# Shaping a nanobody against a bacterial plasmid maintenance system killer protein

This site on the bacterial plasmid maintenance system killer protein poses a problem of mixed chemistry. Valines and leucines on a helical surface lie beside strand and loop segments where acidic and nonpolar side chains alternate. A binder has to cover the oily parts without leaving nearby polar groups buried and unpaired.

Target sequence: MSERPVVLRAHRKLRLLNAASELNSLRVPPGNRLEKLVGDRAGQHSIRINDQYRICFIWTDTGPMDVEITDYH

Starting nanobody sequence: QVQLQESGGGLVQPGSSLRLSCAASGFTFFLYDMHWVRQAPGKGPEWVSIIRMDPDEINYATSVKGRFSISRDNPSKTLYLQMNSLRPEDSAVYYCARLYGLGPFPDIESLLKYRGQGTQVTVSS

Modelled complex:
């Protein structure tokens, strides 16, 4: 029960990621908080699911690759 | 670290059943679509089945539909494949994999990237 709202939000964000035609499209809505990642995740970007989870990915000429949901911790 | 560990394979006769398990750790299991993929010697890899993070969304390859049943238990972070009416052509190493389905069928090369070590299933008379 407590997991279903996160699942639904994650599913919505994954669909948005899949539909994006270019990386900067992901800046809208601003709640996505599109970020370029550094350190161990250099070369990746992320968009926010909620306060706990984000979607990390590599953006390529053909769209998102290596899509991963991670905890912010 | 992400770990997927398959088990339950073996040598069986045609018409037999086997139940494969996949123990997952190191990632948020309930937020991932989970897949089974198999690879026979000398053949390319073959997608078998998906169970999405919403567990009511399940699909199978036509070669196994009606014979195989995928399931998951999110509290125990375990994925299963019940294989019934096994045939010699089902002989392969079976892998569980995590990947989001971006489209009707997943990219098989990406599935091989995010898989466990596999469990051998051999069906012979």

All structures and binding outcomes here are computational estimates, and none has been measured. Numbering is sequential along each chain, not by an antibody scheme. Mutations are always in the binder, whose variable loops are CDR1, CDR2 and CDR3, and each mutant is built on, and compared with, the best design so far.

Mutant 1. Introduced into the starting binder, L31F is a predicted setback for binding. In CDR1, L31 rests against the target's V6, V7, Y53 and I69, a nonpolar cluster where helix meets strands. With phenylalanine, no reliable bound structure emerges. Both side chains are hydrophobic, so the likely trouble is the size or shape of the ring. Leucine stays.

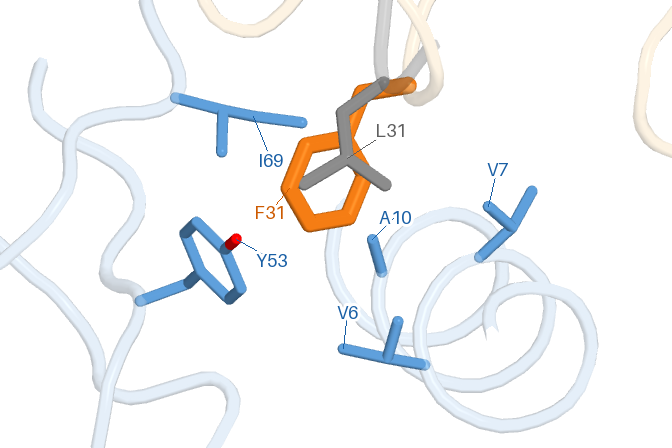
L31F is shown with the old side chain in gray, the new one in orange, and target residues V6, V7, A10, Y53 and I69 in blue. In every panel, a dashed line is a polar contact in that particular model; only those that persist from model to model count as bonds in the text.

Mutant 2. With F30Y/R98N, the modelled association with the target seems to deteriorate. F30 in CDR1 lies against the target's E3 and V7, while R98 in CDR3 forms a salt bridge to the target's E68. Tyrosine adds a polar hydroxyl, and asparagine lacks arginine's charge and reach. Either could hurt, but the mutant cannot be placed with confidence, and neither mutation is kept.

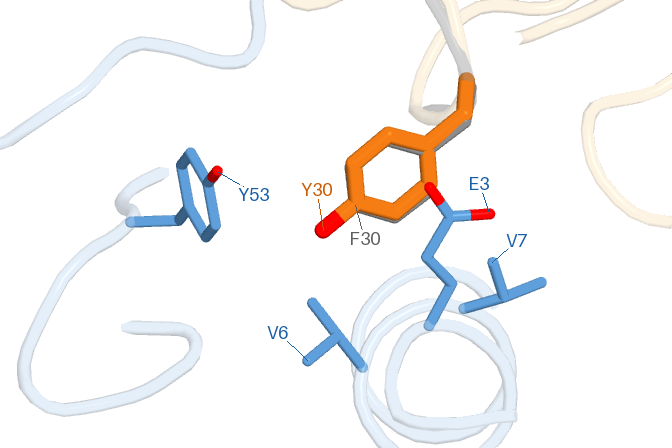
F30Y is shown with target residues E3, V6, V7 and Y53.

Mutant 3. Per the model, binding after T28P moves upward. In CDR1, T28 touches the target's Y53, and proline keeps that contact while also reaching I69. Its nonpolar ring plausibly suits this patch and may stiffen the loop. Elsewhere, the binder's F30 gains contact with target Y53, although Y100 leaves target I69 and Y114 loses its hydrogen bond to target D66. This becomes the best design so far.

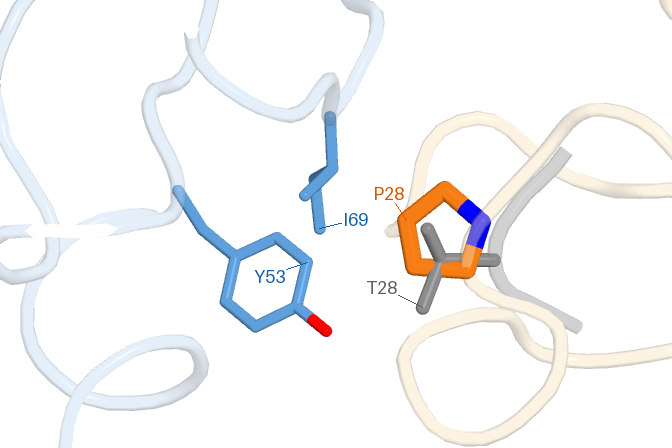
T28P is shown with target residues Y53 and I69.

Mutant 4. Introduced into this binder, F30R/L31V is a large setback for predicted binding. Between them, F30 and L31 cover the target's E3, V6, V7, Y53 and I69, whereas the mutant has no dependable placement. Arginine brings a charge to a mostly nonpolar surface and valine shortens the neighboring side chain, so both are plausible causes. The pair is dropped.

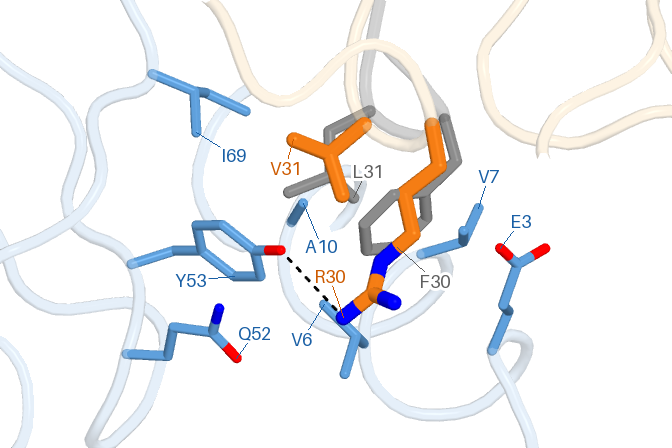
F30R/L31V is shown with target residues E3, V6, V7, A10, Q52, Y53 and I69.

Mutant 5. With M53V, the computed association seems to hold. The binder's M53, in CDR2, leans on V7 and H11 of the target helix, and the shorter valine reaches only V7. A smaller hydrophobic residue apparently suffices in this setting, which suggests that the H11 contact adds little here. With no clear gain, methionine is retained.

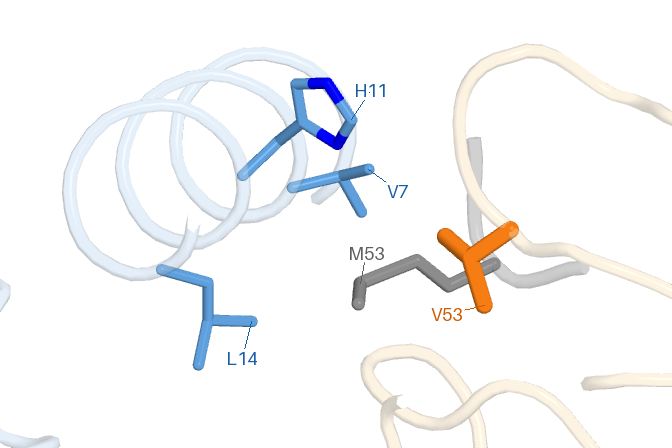
M53V is shown with target residues V7, H11 and L14.

Mutant 6. Per the model, binding after Y32R/M53Y moves sharply downward. Y32 in CDR1 lies against the target's I69 and hydrogen-bonds to its backbone, while M53 meets the target's V7 and H11. No convincing complex is obtained for the mutant. Arginine may fail to replace Y32's combination of ring and hydroxyl, or the new CDR2 tyrosine may crowd the helix. Neither is carried forward.

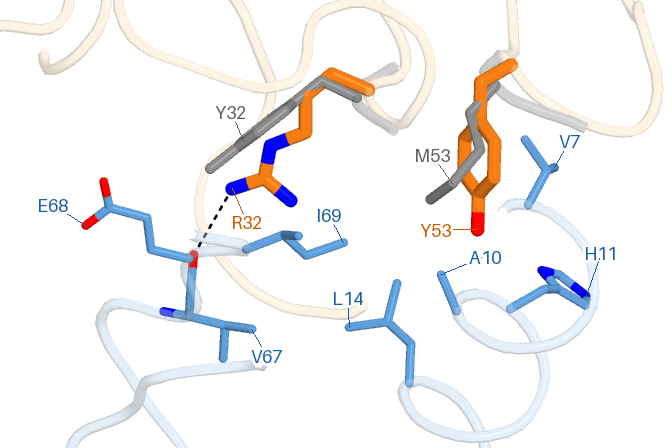
Y32R/M53Y is shown with target residues V7, A10, H11, L14, V67, E68 and I69.

Mutant 7. Introduced on its own, L31A is a major predicted setback for binding. Alanine's methyl group is unlikely to fill the space that leucine occupies among the target's V6, V7, Y53 and I69, and the bound arrangement becomes uncertain. Since the larger phenylalanine also fares worse, this position seems to need a close fit as well as hydrophobic character. L31 remains.

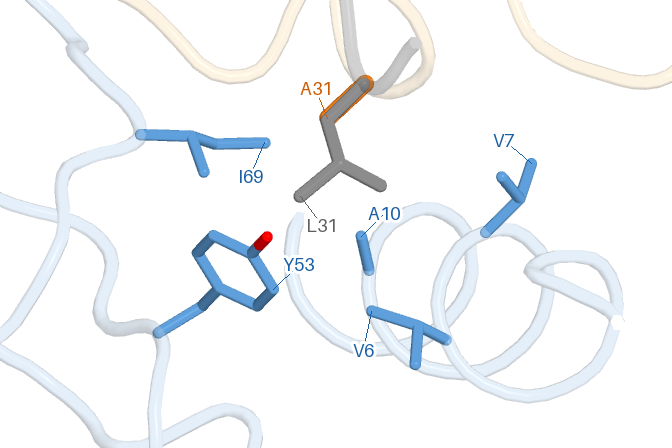
L31A is shown with target residues V6, V7, A10, Y53 and I69.

Mutant 8. With F30L/Y100W, the predicted association seems to hold steady. Leucine at binder position 30 keeps the target's E3 and V7 but gives up V6 and Y53. In CDR3, Y100 contacts the target's V67, and the broader tryptophan adds L14, E68 and I69. A loss in one loop may offset a gain in the other, or both may matter little. The best design so far is unchanged.

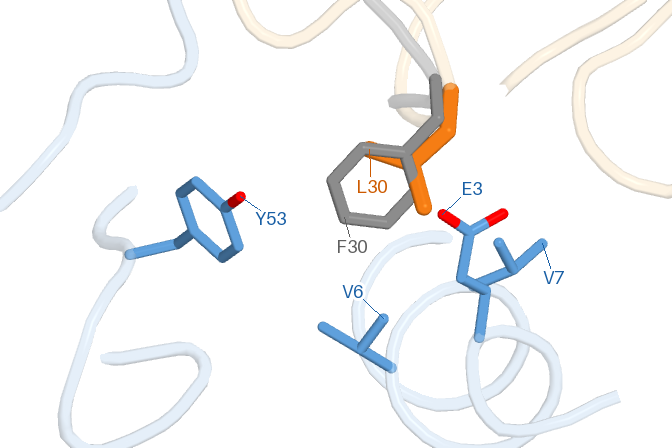
F30L is shown with target residues E3, V6, V7 and Y53.

Mutant 9. Per the model, binding after G101N moves neither up nor down. G101 in CDR3 only grazes the target's L14, and asparagine finds no lasting partner. The neighboring Y100 also loses its contact with target V67, at no evident cost. Position 101 seems to tolerate a polar side chain because it lies outside the packed interface. Glycine stays in the best design so far.

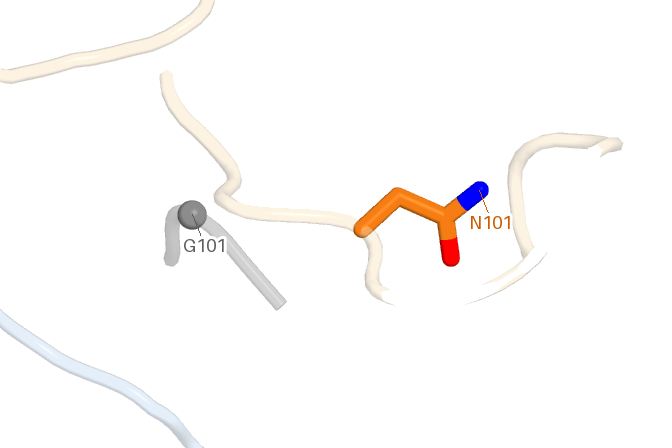
G101N is shown with the old binder laid onto the new pose and no target residue near enough to draw.

Mutant 10. Introduced together, F30E/M53Y is a severe setback for computed binding. F30 covers the target's E3, V6, V7 and Y53, and M53 touches its V7 and H11, but the mutant's contacts cannot be trusted. Glutamate would put a negative charge beside the acidic E3 and against nonpolar side chains. M53Y also appears in mutant 6, which makes it suspect without isolating its effect. Both are discarded.

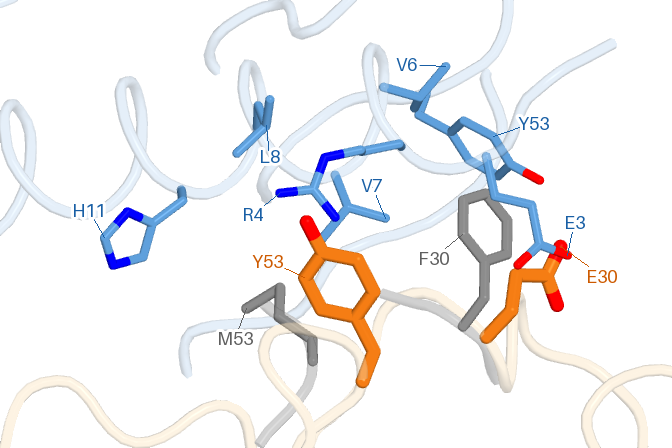
F30E/M53Y is shown with target residues E3, R4, V6, V7, L8, H11 and Y53.

Mutant 11. With D54I/Y100F, the modelled association seems to improve. D54 in CDR2 forms a salt bridge with the target's R4 and touches V7, whereas isoleucine settles against the target's H11. In CDR3, Y100 rests on target V67, which phenylalanine only brushes. These contacts do not readily explain the gain, though having fewer polar groups to strip of water may help. Both mutations are carried forward.

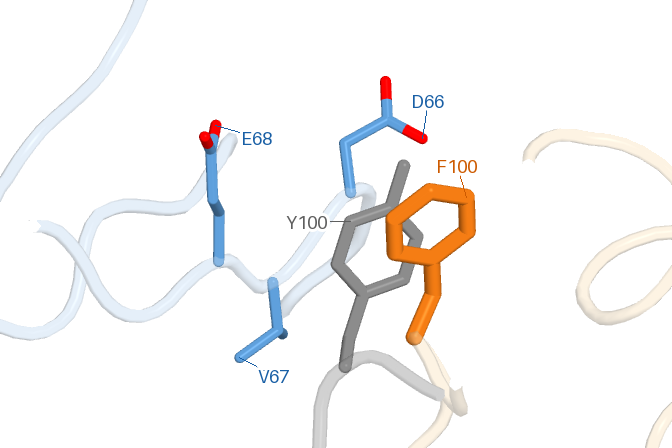
Y100F is shown with target residues D66, V67 and E68.

Mutant 12. Per the model, binding after P104R/K113N moves upward. Both positions are in CDR3. P104 has no stable contact, but arginine lies against the target's N18, hydrogen-bonds to it through its own backbone, and also bonds to the target backbone at N18 and A20. Meanwhile, K113N gives up a salt bridge to target D66. The new bonds may outweigh that loss, but the two effects are not separated. The pair joins the best design so far.

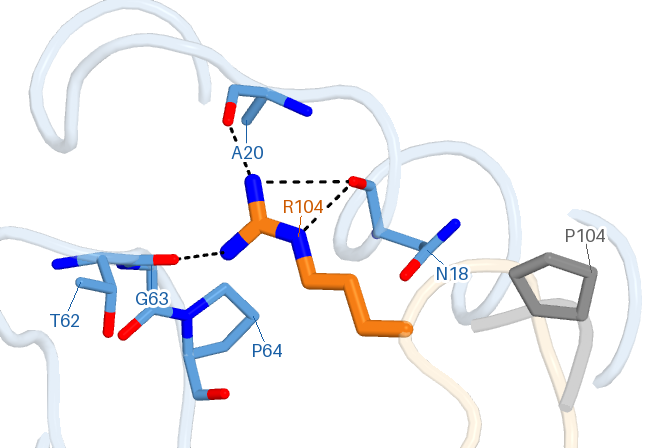
P104R is shown with target residues N18, A20, T62, G63 and P64, the old binder laid onto the new pose.

Mutant 13. Introduced into this binder, D33W/G101N is a predicted improvement for binding. D33 in CDR1 has no regular partner, and tryptophan just skims the target's L14. Position 101 makes no consistent contact before or after. The new contacts arise mostly elsewhere: F100 meets target E68, L102 meets target L17, and the G103 backbone hydrogen-bonds to target N18. In exchange, P28 leaves target I69 and Y114 loses a hydrogen bond to target D66 that comes and goes between models. The benefit may be indirect, through a resettling of CDR3. Both mutations are kept.

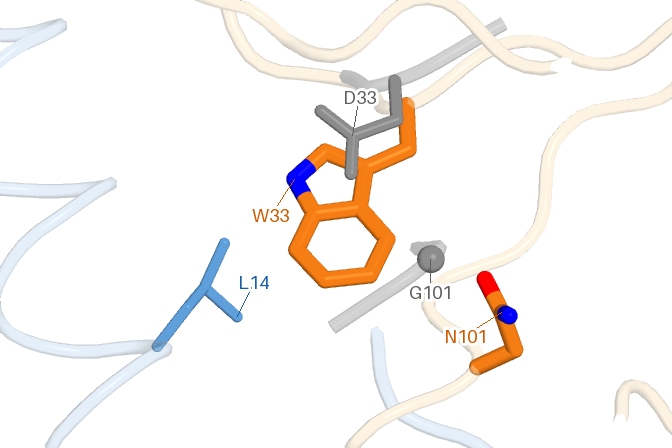
D33W/G101N is shown with target residue L14.

Mutant 14. With E57D/G103F, the predicted association seems to hold. E57 in CDR2 is only just within reach of the target's H11, and the shorter aspartate falls out of contact. In CDR3, phenylalanine trades G103's backbone hydrogen bond to the target's N18 for packing against the same residue. This may be a roughly even exchange at the edge of the site, and neither mutation is adopted.

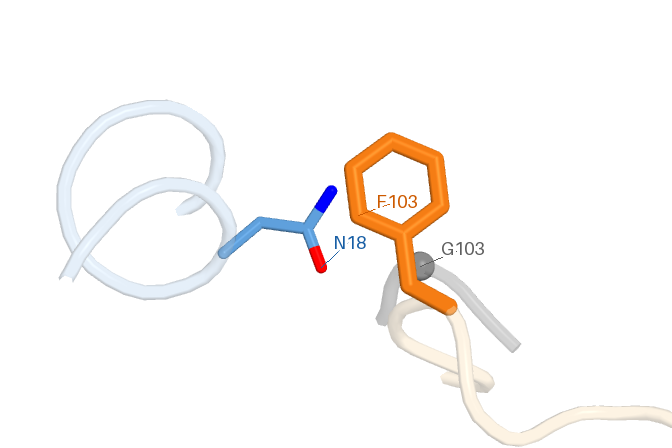
G103F is shown with target residue N18.

Mutant 15. Per the model, binding after Y32F/G103S moves steeply downward. F32 lies against the target's E68 and I69 but, lacking a hydroxyl, loses Y32's hydrogen bond to the I69 backbone. S103 still hydrogen-bonds to target N18. Elsewhere, M53 withdraws from target A10 and L14, and L102 from target L17. Hydrogen bonds gained by the binder's R104 and Y114 evidently do not compensate. The missing hydroxyl is a plausible cause, although serine could also disturb CDR3. The mutant is set aside.

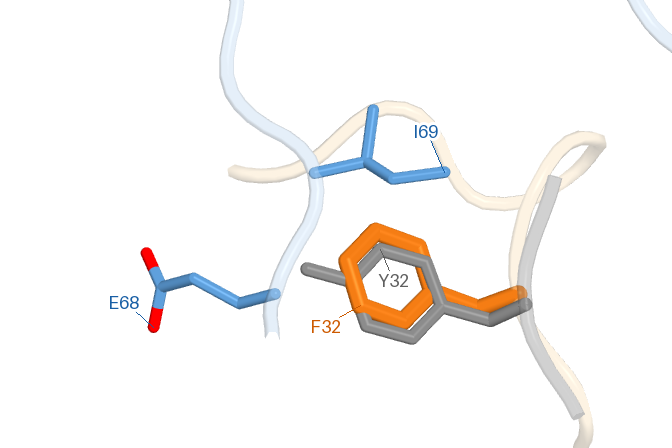
Y32F is shown with target residues E68 and I69.

Mutant 16. Introduced into this binder, L31F/R104K is a large predicted setback. F31 keeps leucine's partners and adds the target's A10, yet M53 loses the target's A10, H11 and L14. R104, which in the best design so far hydrogen-bonds to target T62, becomes a lysine that scarcely reaches target N18. New contacts by the binder's P28 and I54 do not rescue the design. The larger ring may displace M53, consistent with a poor fit in mutant 1, but lysine may share the blame. Neither is kept.

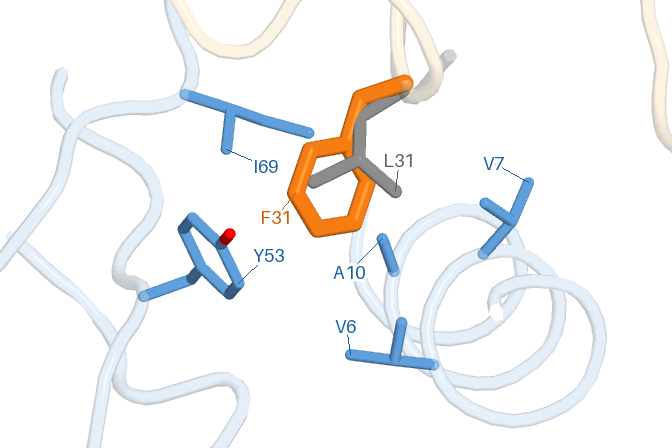
L31F is shown with target residues V6, V7, A10, Y53 and I69.

Mutant 17. With F100A/R104L, the computed association seems to deteriorate greatly. F100 by now spans the target's L14, V67, E68 and I69, of which alanine retains only V67. Leucine rests against target N18 but cannot make arginine's hydrogen bond to target T62. The binder shifts, with M53 leaving target A10 and L14 and L102 leaving target L17, although P28 and I54 pick up contacts. Losing the ring, the polar anchor or both may unseat CDR3. Both mutations are rejected.

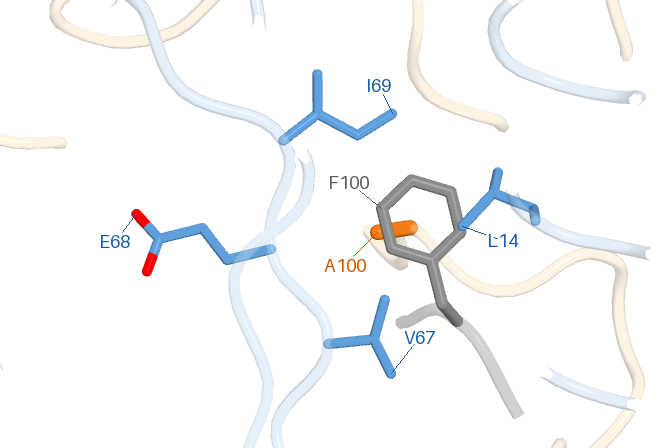
F100A is shown with target residues L14, V67, E68 and I69.

The best design overall is mutant 13, which carries T28P/D33W/D54I/Y100F/G101N/P104R/K113N. Its predicted binding is far better than that of the start, and its interface is modelled with confidence.

Final sequence: QVQLQESGGGLVQPGSSLRLSCAASGFPFFLYWMHWVRQAPGKGPEWVSIIRMIPDEINYATSVKGRFSISRDNPSKTLYLQMNSLRPEDSAVYYCARLFNLGRFPDIESLLNYRGQGTQVTVSS

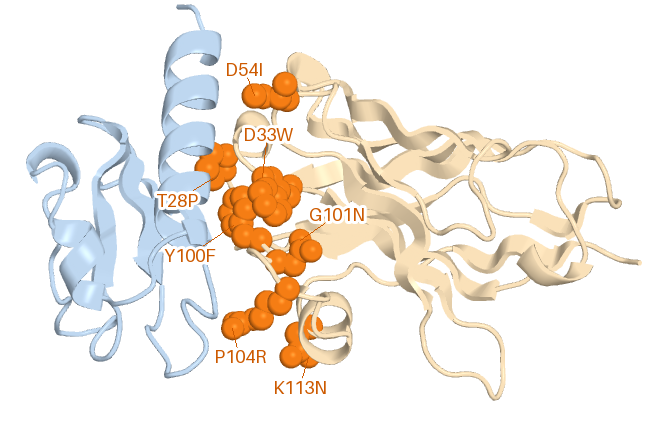
The final complex is shown with the target in pale blue, the binder in pale orange, and side chains that differ from the start as orange spheres.

For this target, the predictions favor a closely fitted, mostly nonpolar CDR1 over the target's V6, V7, Y53 and I69. That means proline at binder position 28, a hydrophobic residue such as phenylalanine at 30, leucine at 31, and at 32 a tyrosine that can bond to the target backbone. The evidence is firmest for positions 28 and 31, where single mutations isolate the effect.

Along the target helix, the predictions favor nonaromatic hydrophobic residues at binder positions 53 and 54. In CDR3 they favor an aromatic ring at 100, with L102, the G103 backbone and R104 engaging the target around L17, N18 and T62. Tryptophan at binder position 33 may help indirectly. These preferences rest mostly on paired mutations and modelled contacts, so they are less certain.

The changes to avoid are resizing L31 and, more tentatively, placing a charge at binder position 30 or 32, removing the Y32 hydroxyl, putting tyrosine at 53, shrinking F100 to alanine or replacing R104. Salt bridges to the target's R4 and D66 are both lost in improved designs, so predicted binding here appears to depend more on fitted packing and well-placed hydrogen bonds than on those charge pairs.